# Minibinder designs against a chloroplast translocase domain

The target is a rosid protein, translocase of chloroplast 159/132 membrane anchor domain-containing protein.

Target sequence: MAGFDIQNVGKQLAYILRGETKFKNFKRNKTTAGVSVTFLGENIVTGFKLEDQIALGKRLMLVGSTGTVRSQRVNAYWANLDVRHREADFPIGQVQSSLGLSLVKWRGDLALGANLQSQISV

Starting binder: MRIDIYFYYQKRKDGDVIIVIIIVYDDGDVEVFYRSRGGRRSDRDARLLAAIILASRTSPFSSSSSSASRAFLRLLAQ

Predicted complex (target, then binder):
Amino acid sequence: MAGFDIQNVGKQLAYILRGETKFKNFKRNKTTAGVSVTFLGENIVTGFKLEDQIALGKRLMLVGSTGTVRSQRVNAYWANLDVRHREADFPIGQVQSSLGLSLVKWRGDLALGANLQSQISV
Amino acid sequence: MRIDIYFYYQKRKDGDVIIVIIIVYDDGDVEVFYRSRGGRRSDRDARLLAAIILASRTSPFSSSSSSASRAFLRLLAQ
Repeated sequence: MAGFDIQNVGKQLAYILRGETKFKNFKRNKTTAGVSVTFLGENIVTGFKLEDQIALGKRLMLVGSTGTVRSQRVNAYWANLDVRHREADFPIGQVQSSLGLSLVKWRGDLALGANLQSQISV
Repeated sequence: MRIDIYFYYQKRKDGDVIIVIIIVYDDGDVEVFYRSRGGRRSDRDARLLAAIILASRTSPFSSSSSSASRAFLRLLAQ
């Protein structure tokens, strides 16, 4: 699957080219690979992402991903590992939360990260 | 309605330490808080690290309107 988007970012336009492919494995996991190229002003940023999602029962999902980010100023590798929890059956819709750990390798150095995400959808 | 919070720590080989906290709001607005120790280019390095973090959270599989994608683009445009 491929896509092209134009997005207004303040006073600038971003041009985004995307491509992805999905693999539905036999059991409980789903793997996705994707690439992107973004043009914003003089910046050209390319990226690659490989992601695998594994269901851990009814409401939990383990999501691992890794990829790269490259531009004239940046050449970095990253990896993320997240646990997503979907709380269903509220009258207003679903609540989804995520907690994860991350690594970024950039300029020969390693950055360690953590994240918390929360979303309500109807 | 969505809020994302990212906390990153980096100790560089030259002894610099960078801490970055990123808050991404539903409309793609981003707040970046950073502190560095011993760095002479610390603000630029912290901003580049924040951009890398958001790029890692930008999904090539979702629409361009996702919060992380918009936050990445806003940070890149600065």

All structures and outcomes are computed rather than measured, and each effect comes from comparing predicted interfaces.

1. The binder bearing R70E is predicted to stick to the target about as well as the parent (the best design so far), which is kept. On binder helix 2, R70 only grazes target Q7, and glutamate merely skims Q7 through G10. So little contact probably leaves room for either charge.

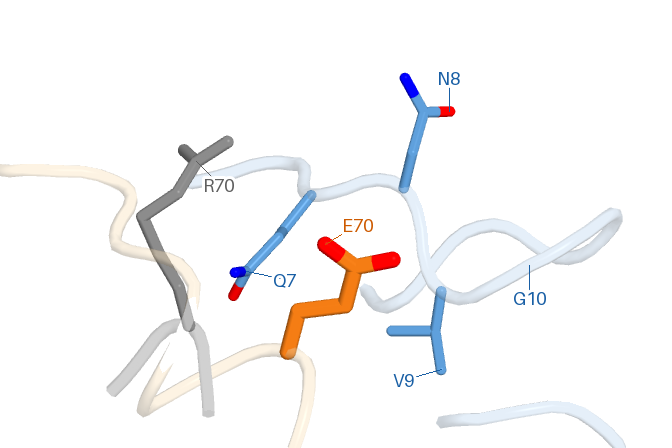
R70E near target Q7 to G10, with the old side chain gray, the new one orange and target residues blue. Only one of the repeated predictions is pictured each time, with dashes for its possible hydrogen bonds; the discussion ignores those that don't recur across predictions.

2. Assuming the binder acquires L73I, the modelled complex is about as stable as before. This helix 2 side chain keeps target V9 and A14 and trades Q7 for I16. Either isomer seems to suit the mostly nonpolar patch. The parent stays.

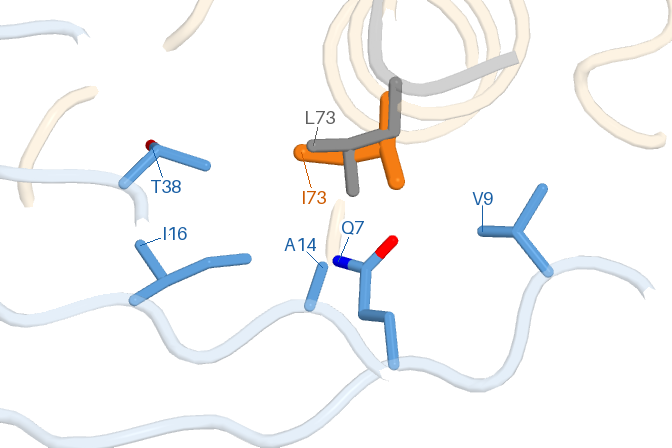
L73I with target Q7, V9, A14, I16 and T38.

3. Affinity annotation (R70L): no real departure from the parent is predicted. Leucine rests against target Q7, which arginine only brushes, but this small addition apparently counts for little, and the edit is dropped.

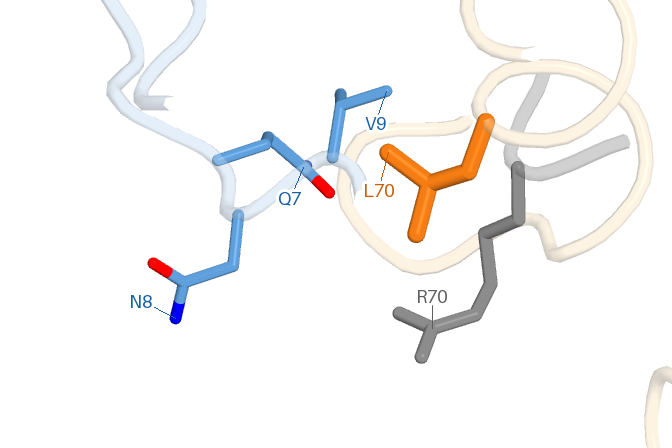
R70L beside target Q7, N8 and V9.

4. Once R2G/F72W/L73E is introduced, the predicted interaction weakens. In binder strand 1, glycine gives up the hydrogen bond to target Q117 and the packing on Q119. On helix 2, W72 still meets target V45, while E73 exchanges packing on Q7, V9 and A14 for a hydrogen bond to T38. A charge on that nonpolar patch and a more flexible strand are both plausible costs. The set is discarded.

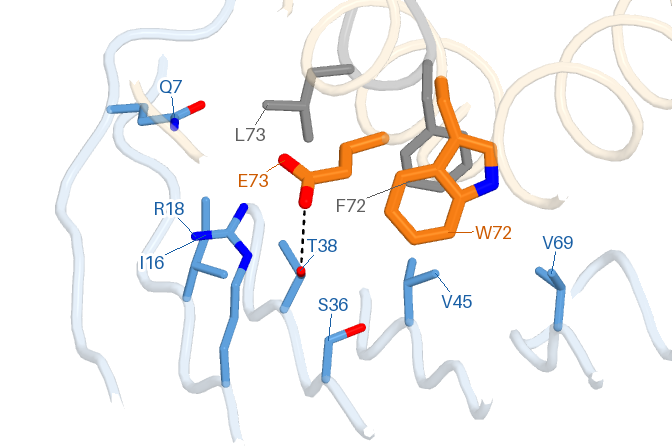
L73E and F72W with target residues including Q7, T38 and V45.

5. If R12K is introduced, predicted binding stays about the same. At the end of binder strand 1, lysine lies against target D109 and near the like charge of R107, just as arginine does. The parent is unchanged.

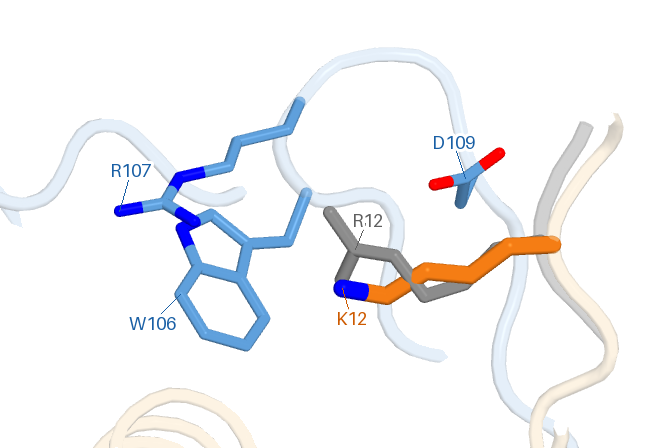
R12K near target W106, R107 and D109.

6. Per the model, Y8K/L49A/R70Q probably lowers affinity, so it is set aside. Binder Y8 hydrogen-bonds to target S102 and covers V104, L112 and G113, whereas lysine hardly reaches W106 and A111. On helix 1, A49 keeps target W106 but loses A111, and Q70 remains peripheral. Strand 1 also loses backbone bonds to target S118 and I120. Thinner packing at binder positions 8 and 49 is a likely cause, though neither edit is tested alone.

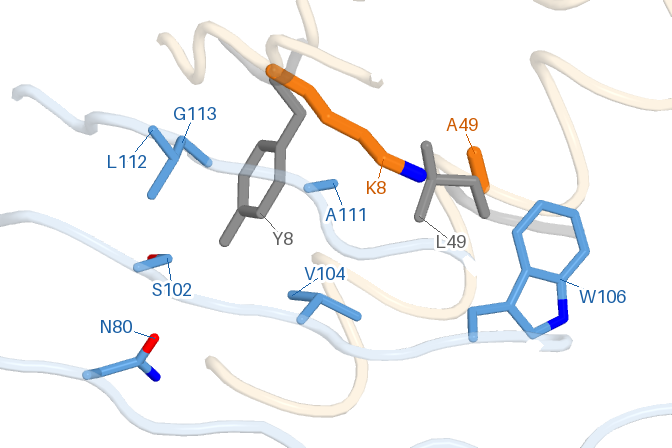
Y8K and L49A with target residues including S102, V104, W106 and A111.

7. The binder bearing M1D is expected to hold the target as well as the parent does. Its first residue bonds to target I120 through the backbone, which aspartate does just as methionine does. The edit is not kept.

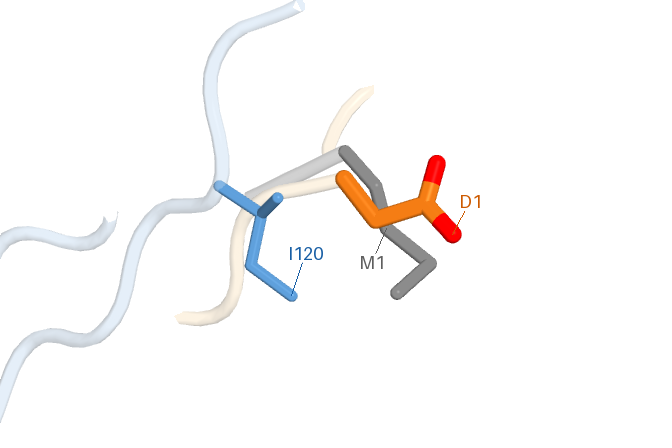
M1D beside target I120.

8. With K11E in the binder, the complex is predicted to be as stable as before. This strand 1 lysine has only glancing contact with target D109 and L110, and glutamate only with L110, so the charge reversal probably goes unfelt. The parent stands.

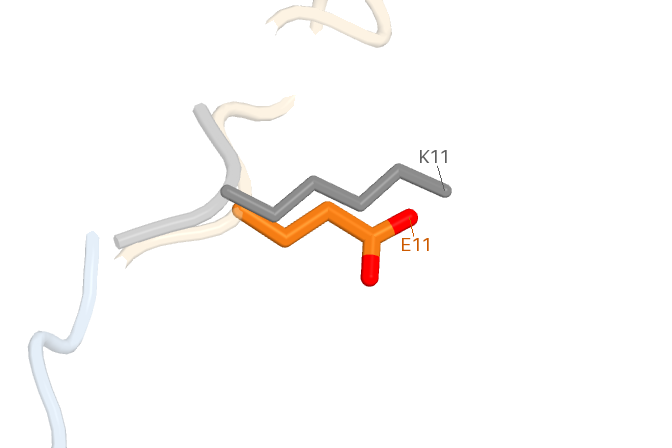
K11E, with no target residue close enough to draw.

9. Affinity annotation (I3M/F7V/Y9F): predicted to be level with the parent, which remains. These strand 1 positions keep their backbone hydrogen bonds to target S118, A114 and L112, respectively. Pairing between strands uses main-chain atoms, which likely explains the tolerance.

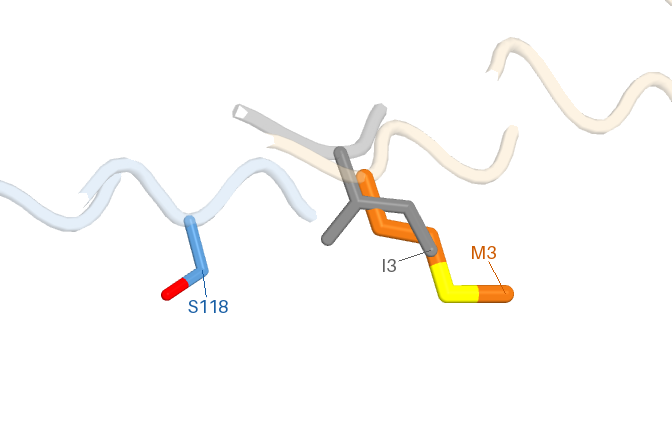
I3M beside target S118.

10. Once Y8F/I52N/R57K is introduced, the modelled interaction persists much as it was. F8 loses the hydrogen bond to target S102 but keeps the ring packing. On helix 1, N52 retains target V74, A76 and W106 and bonds to the N75 backbone. K57 keeps hydrogen bonds to target N80 and S102 without the salt bridge to D82. Gains may offset losses, and none of the edits is carried forward.

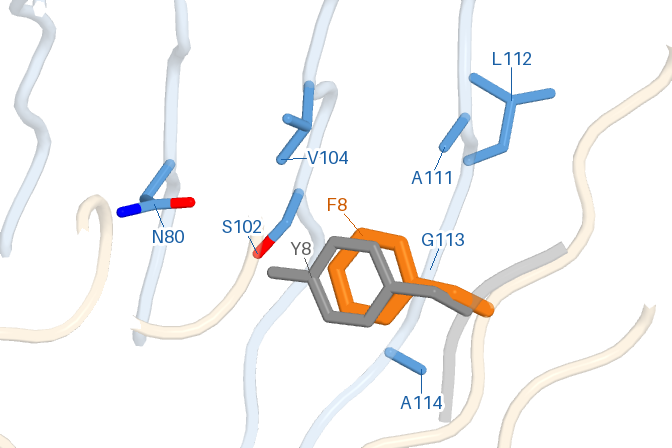
Y8F with target residues including S102, V104, A111, L112 and G113.

11. If the binder takes I3V/Q10I/F61L, binding is expected to stay about the same. V3 still pairs with target S118, and I10 keeps A111 while trading D109 for W106. In the loop after helix 1, L61 retains target E20 but loses T32 and A33, suggesting that the ring is dispensable. The parent is retained.

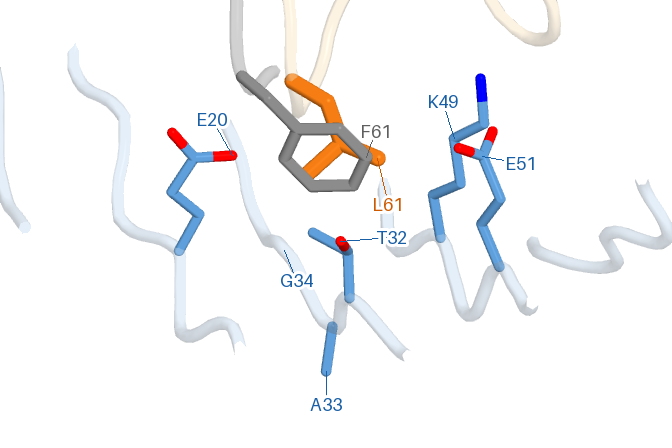
F61L with target residues including E20, T32 and A33.

12. Per the model, M1P/P60E/F61Y probably does not alter affinity. P1 preserves the backbone bond to target I120. E60 replaces packing on target G34 and K49 with a bond from its backbone to R18, and Y61 lies on A2, R18 and E20. The loop seems able to settle in more than one way. The set is not adopted.

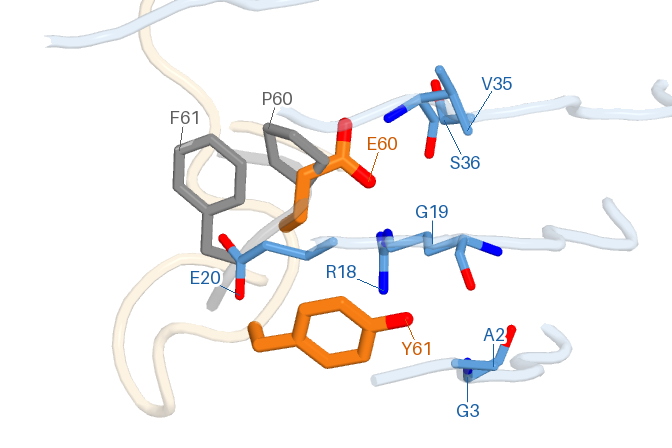
F61Y and P60E with target residues including A2, R18 and E20.

13. The binder bearing I5L/R41K/L76I is predicted to stick as well as the parent, which stays. L5 keeps its backbone bond to target L116 and adds packing there. On helix 1, K41 eases away from the like charge of target R107, while I76 on helix 2 holds L40 and N43 but loses V45. These conservative swaps may simply balance.

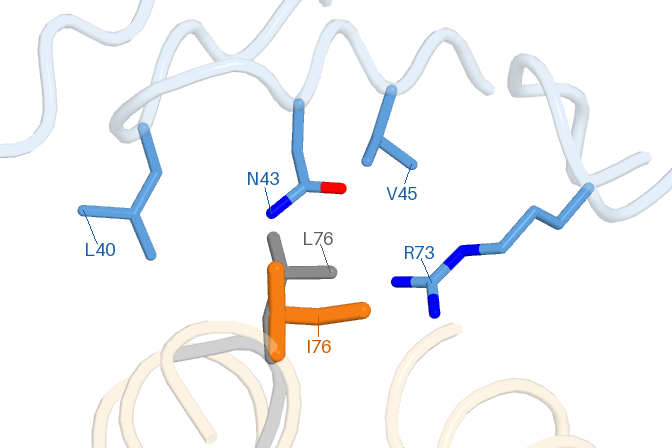
L76I with target L40, N43, V45 and R73.

14. Assuming the binder acquires I3V/F7L/R12V, the computed stability of the complex is about unchanged. V3 and L7 maintain the pairing with target S118 and A114. V12 still touches target D109 and removes the like charge near R107, with no evident net benefit. The parent carries on.

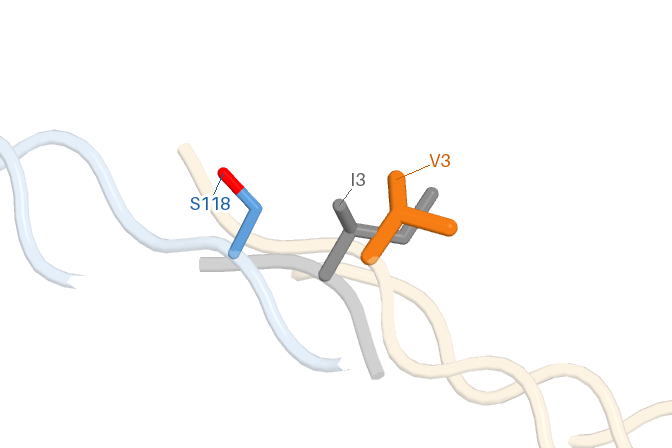
I3V beside target S118.

15. Affinity annotation (Q10S): a predicted improvement over the parent. Glutamine in binder strand 1 only packs against target D109 and A111. Serine keeps A111 and hydrogen-bonds to W106 and the L110 backbone. Nearby, binder K13 gains a bond to the target G108 backbone and binder I18 meets W106. A short hydroxyl side chain seems to fit where neither glutamine nor isoleucine makes these bonds. This design becomes the parent.

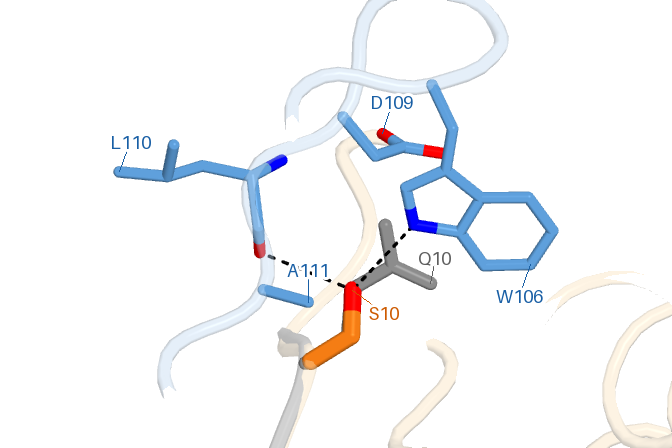
Q10S with target W106, D109, L110 and A111.

16. Once I3V/D4P/Q78R is introduced, the modelled interaction weakens. V3 loses the backbone bond to target S118. P4 still touches target Q117, but binder R2 and Y6 lose their hydrogen bonds to it. Neither residue at binder position 78 makes lasting contact. Since I3V is tolerated in designs 11 and 14, proline distorting the paired strand is the likeliest explanation. The Q10S parent stays.

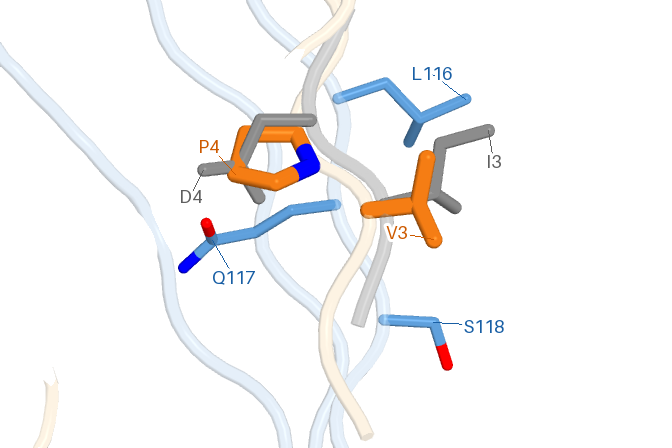
I3V and D4P opposite target L116, Q117 and S118.

17. If Y8Q/A51L/S62L is introduced, binding is predicted to improve. Q8 gives up target S102 and V104 but stays on L112 and G113 and bonds to the A111 backbone, while binder L49 and I52 pick up V104. L51 on helix 1 goes from no steady contact to brushing target R73. In the loop, S62 only grazes target R18, whereas leucine nestles against M1, A2, G3, R18 and E20, and its backbone bonds to E20. That new packing may matter most, but no edit is isolated. All three enter the parent.

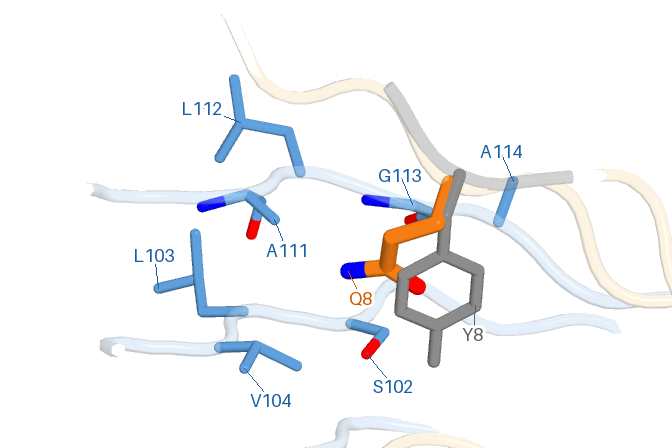
Y8Q with target residues including S102, V104, A111, L112 and G113.

18. Per the model, S64A probably lowers affinity. The loop serine only skims target R18, and alanine packs on D5, but the whole pose moves. Strand 1 slips by two residues, pairing binder M1 with target V122 instead of I120, and binder I3 with I120 instead of S118. The local contacts do not explain this slip. The edit is dropped.

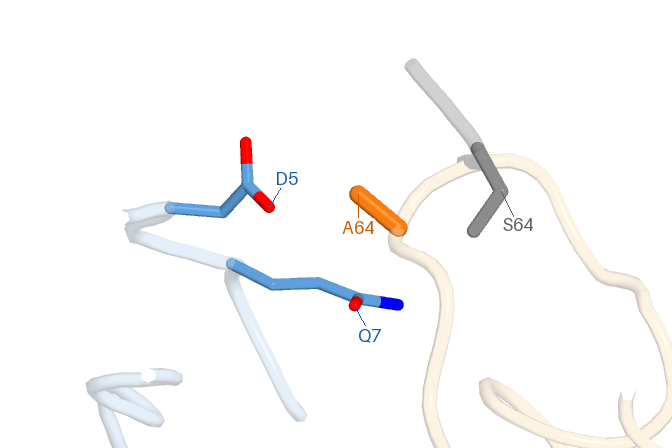
S64A near target D5 and Q7, with the old binder laid onto the new pose.

19. The binder bearing S63P is predicted to stick less well than the parent, which is kept. This loop serine has no steady contact, and proline scarcely reaches target R18. Elsewhere, binder Q8 loses its packing on target L112 and G113, and binder R44 nears the like charge of R107. Proline may constrain the loop beside L62, making the effect indirect.

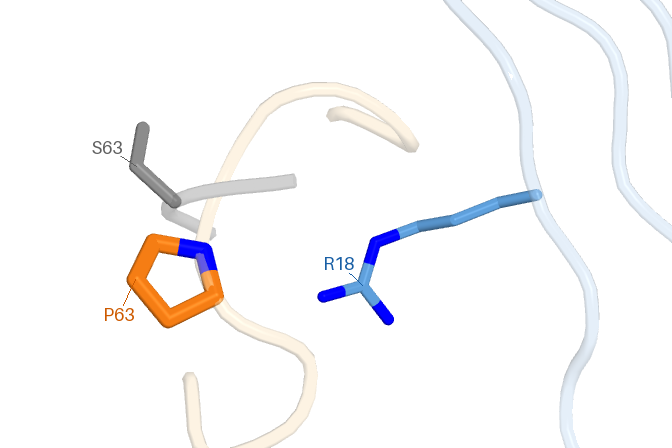
S63P near target R18.

The best overall is design 17, which carries Y8Q/Q10S/A51L/S62L and is predicted to bind far better than the starting binder.

Final binder: MRIDIYFQYSKRKDGDVIIVIIIVYDDGDVEVFYRSRGGRRSDRDARLLALIILASRTSPFLSSSSSASRAFLRLLAQ

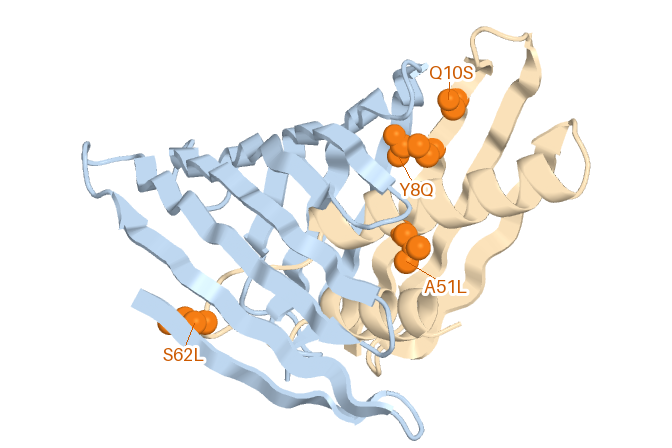
The final complex, with the target pale blue, the binder pale orange and side chains that differ from the start as orange spheres.

The predictions favor a binder strand whose positions 1, 3, 5, 7 and 9 pair through the backbone with target I120 to L112, with fairly free choice of side chain. They favor a small hydrogen-bonding residue at binder position 10, beside target W106 and L110. Position 8 accepts an aromatic ring or glutamine that stays packed on target L112 and G113.

Away from the strand, the favored design places binder L49 and I52 over target V104 and W106, although asparagine is tolerated at 52 alongside other edits. Binder D45 and R57 form salt bridges with target R107 and D82. A bulky nonpolar residue at binder position 62 covers the target's N-terminus, R18 and E20, and aliphatic residues at 73 and 76 cover target V9, A14 and L40. Binder positions 11, 12 and 70 appear permissive.

The predictions disfavor proline at binder position 63 and alanine at 64. On the weaker evidence of combined edits, they also argue against glycine at 2, proline at 4, lysine at 8, alanine at 49 and glutamate at 73.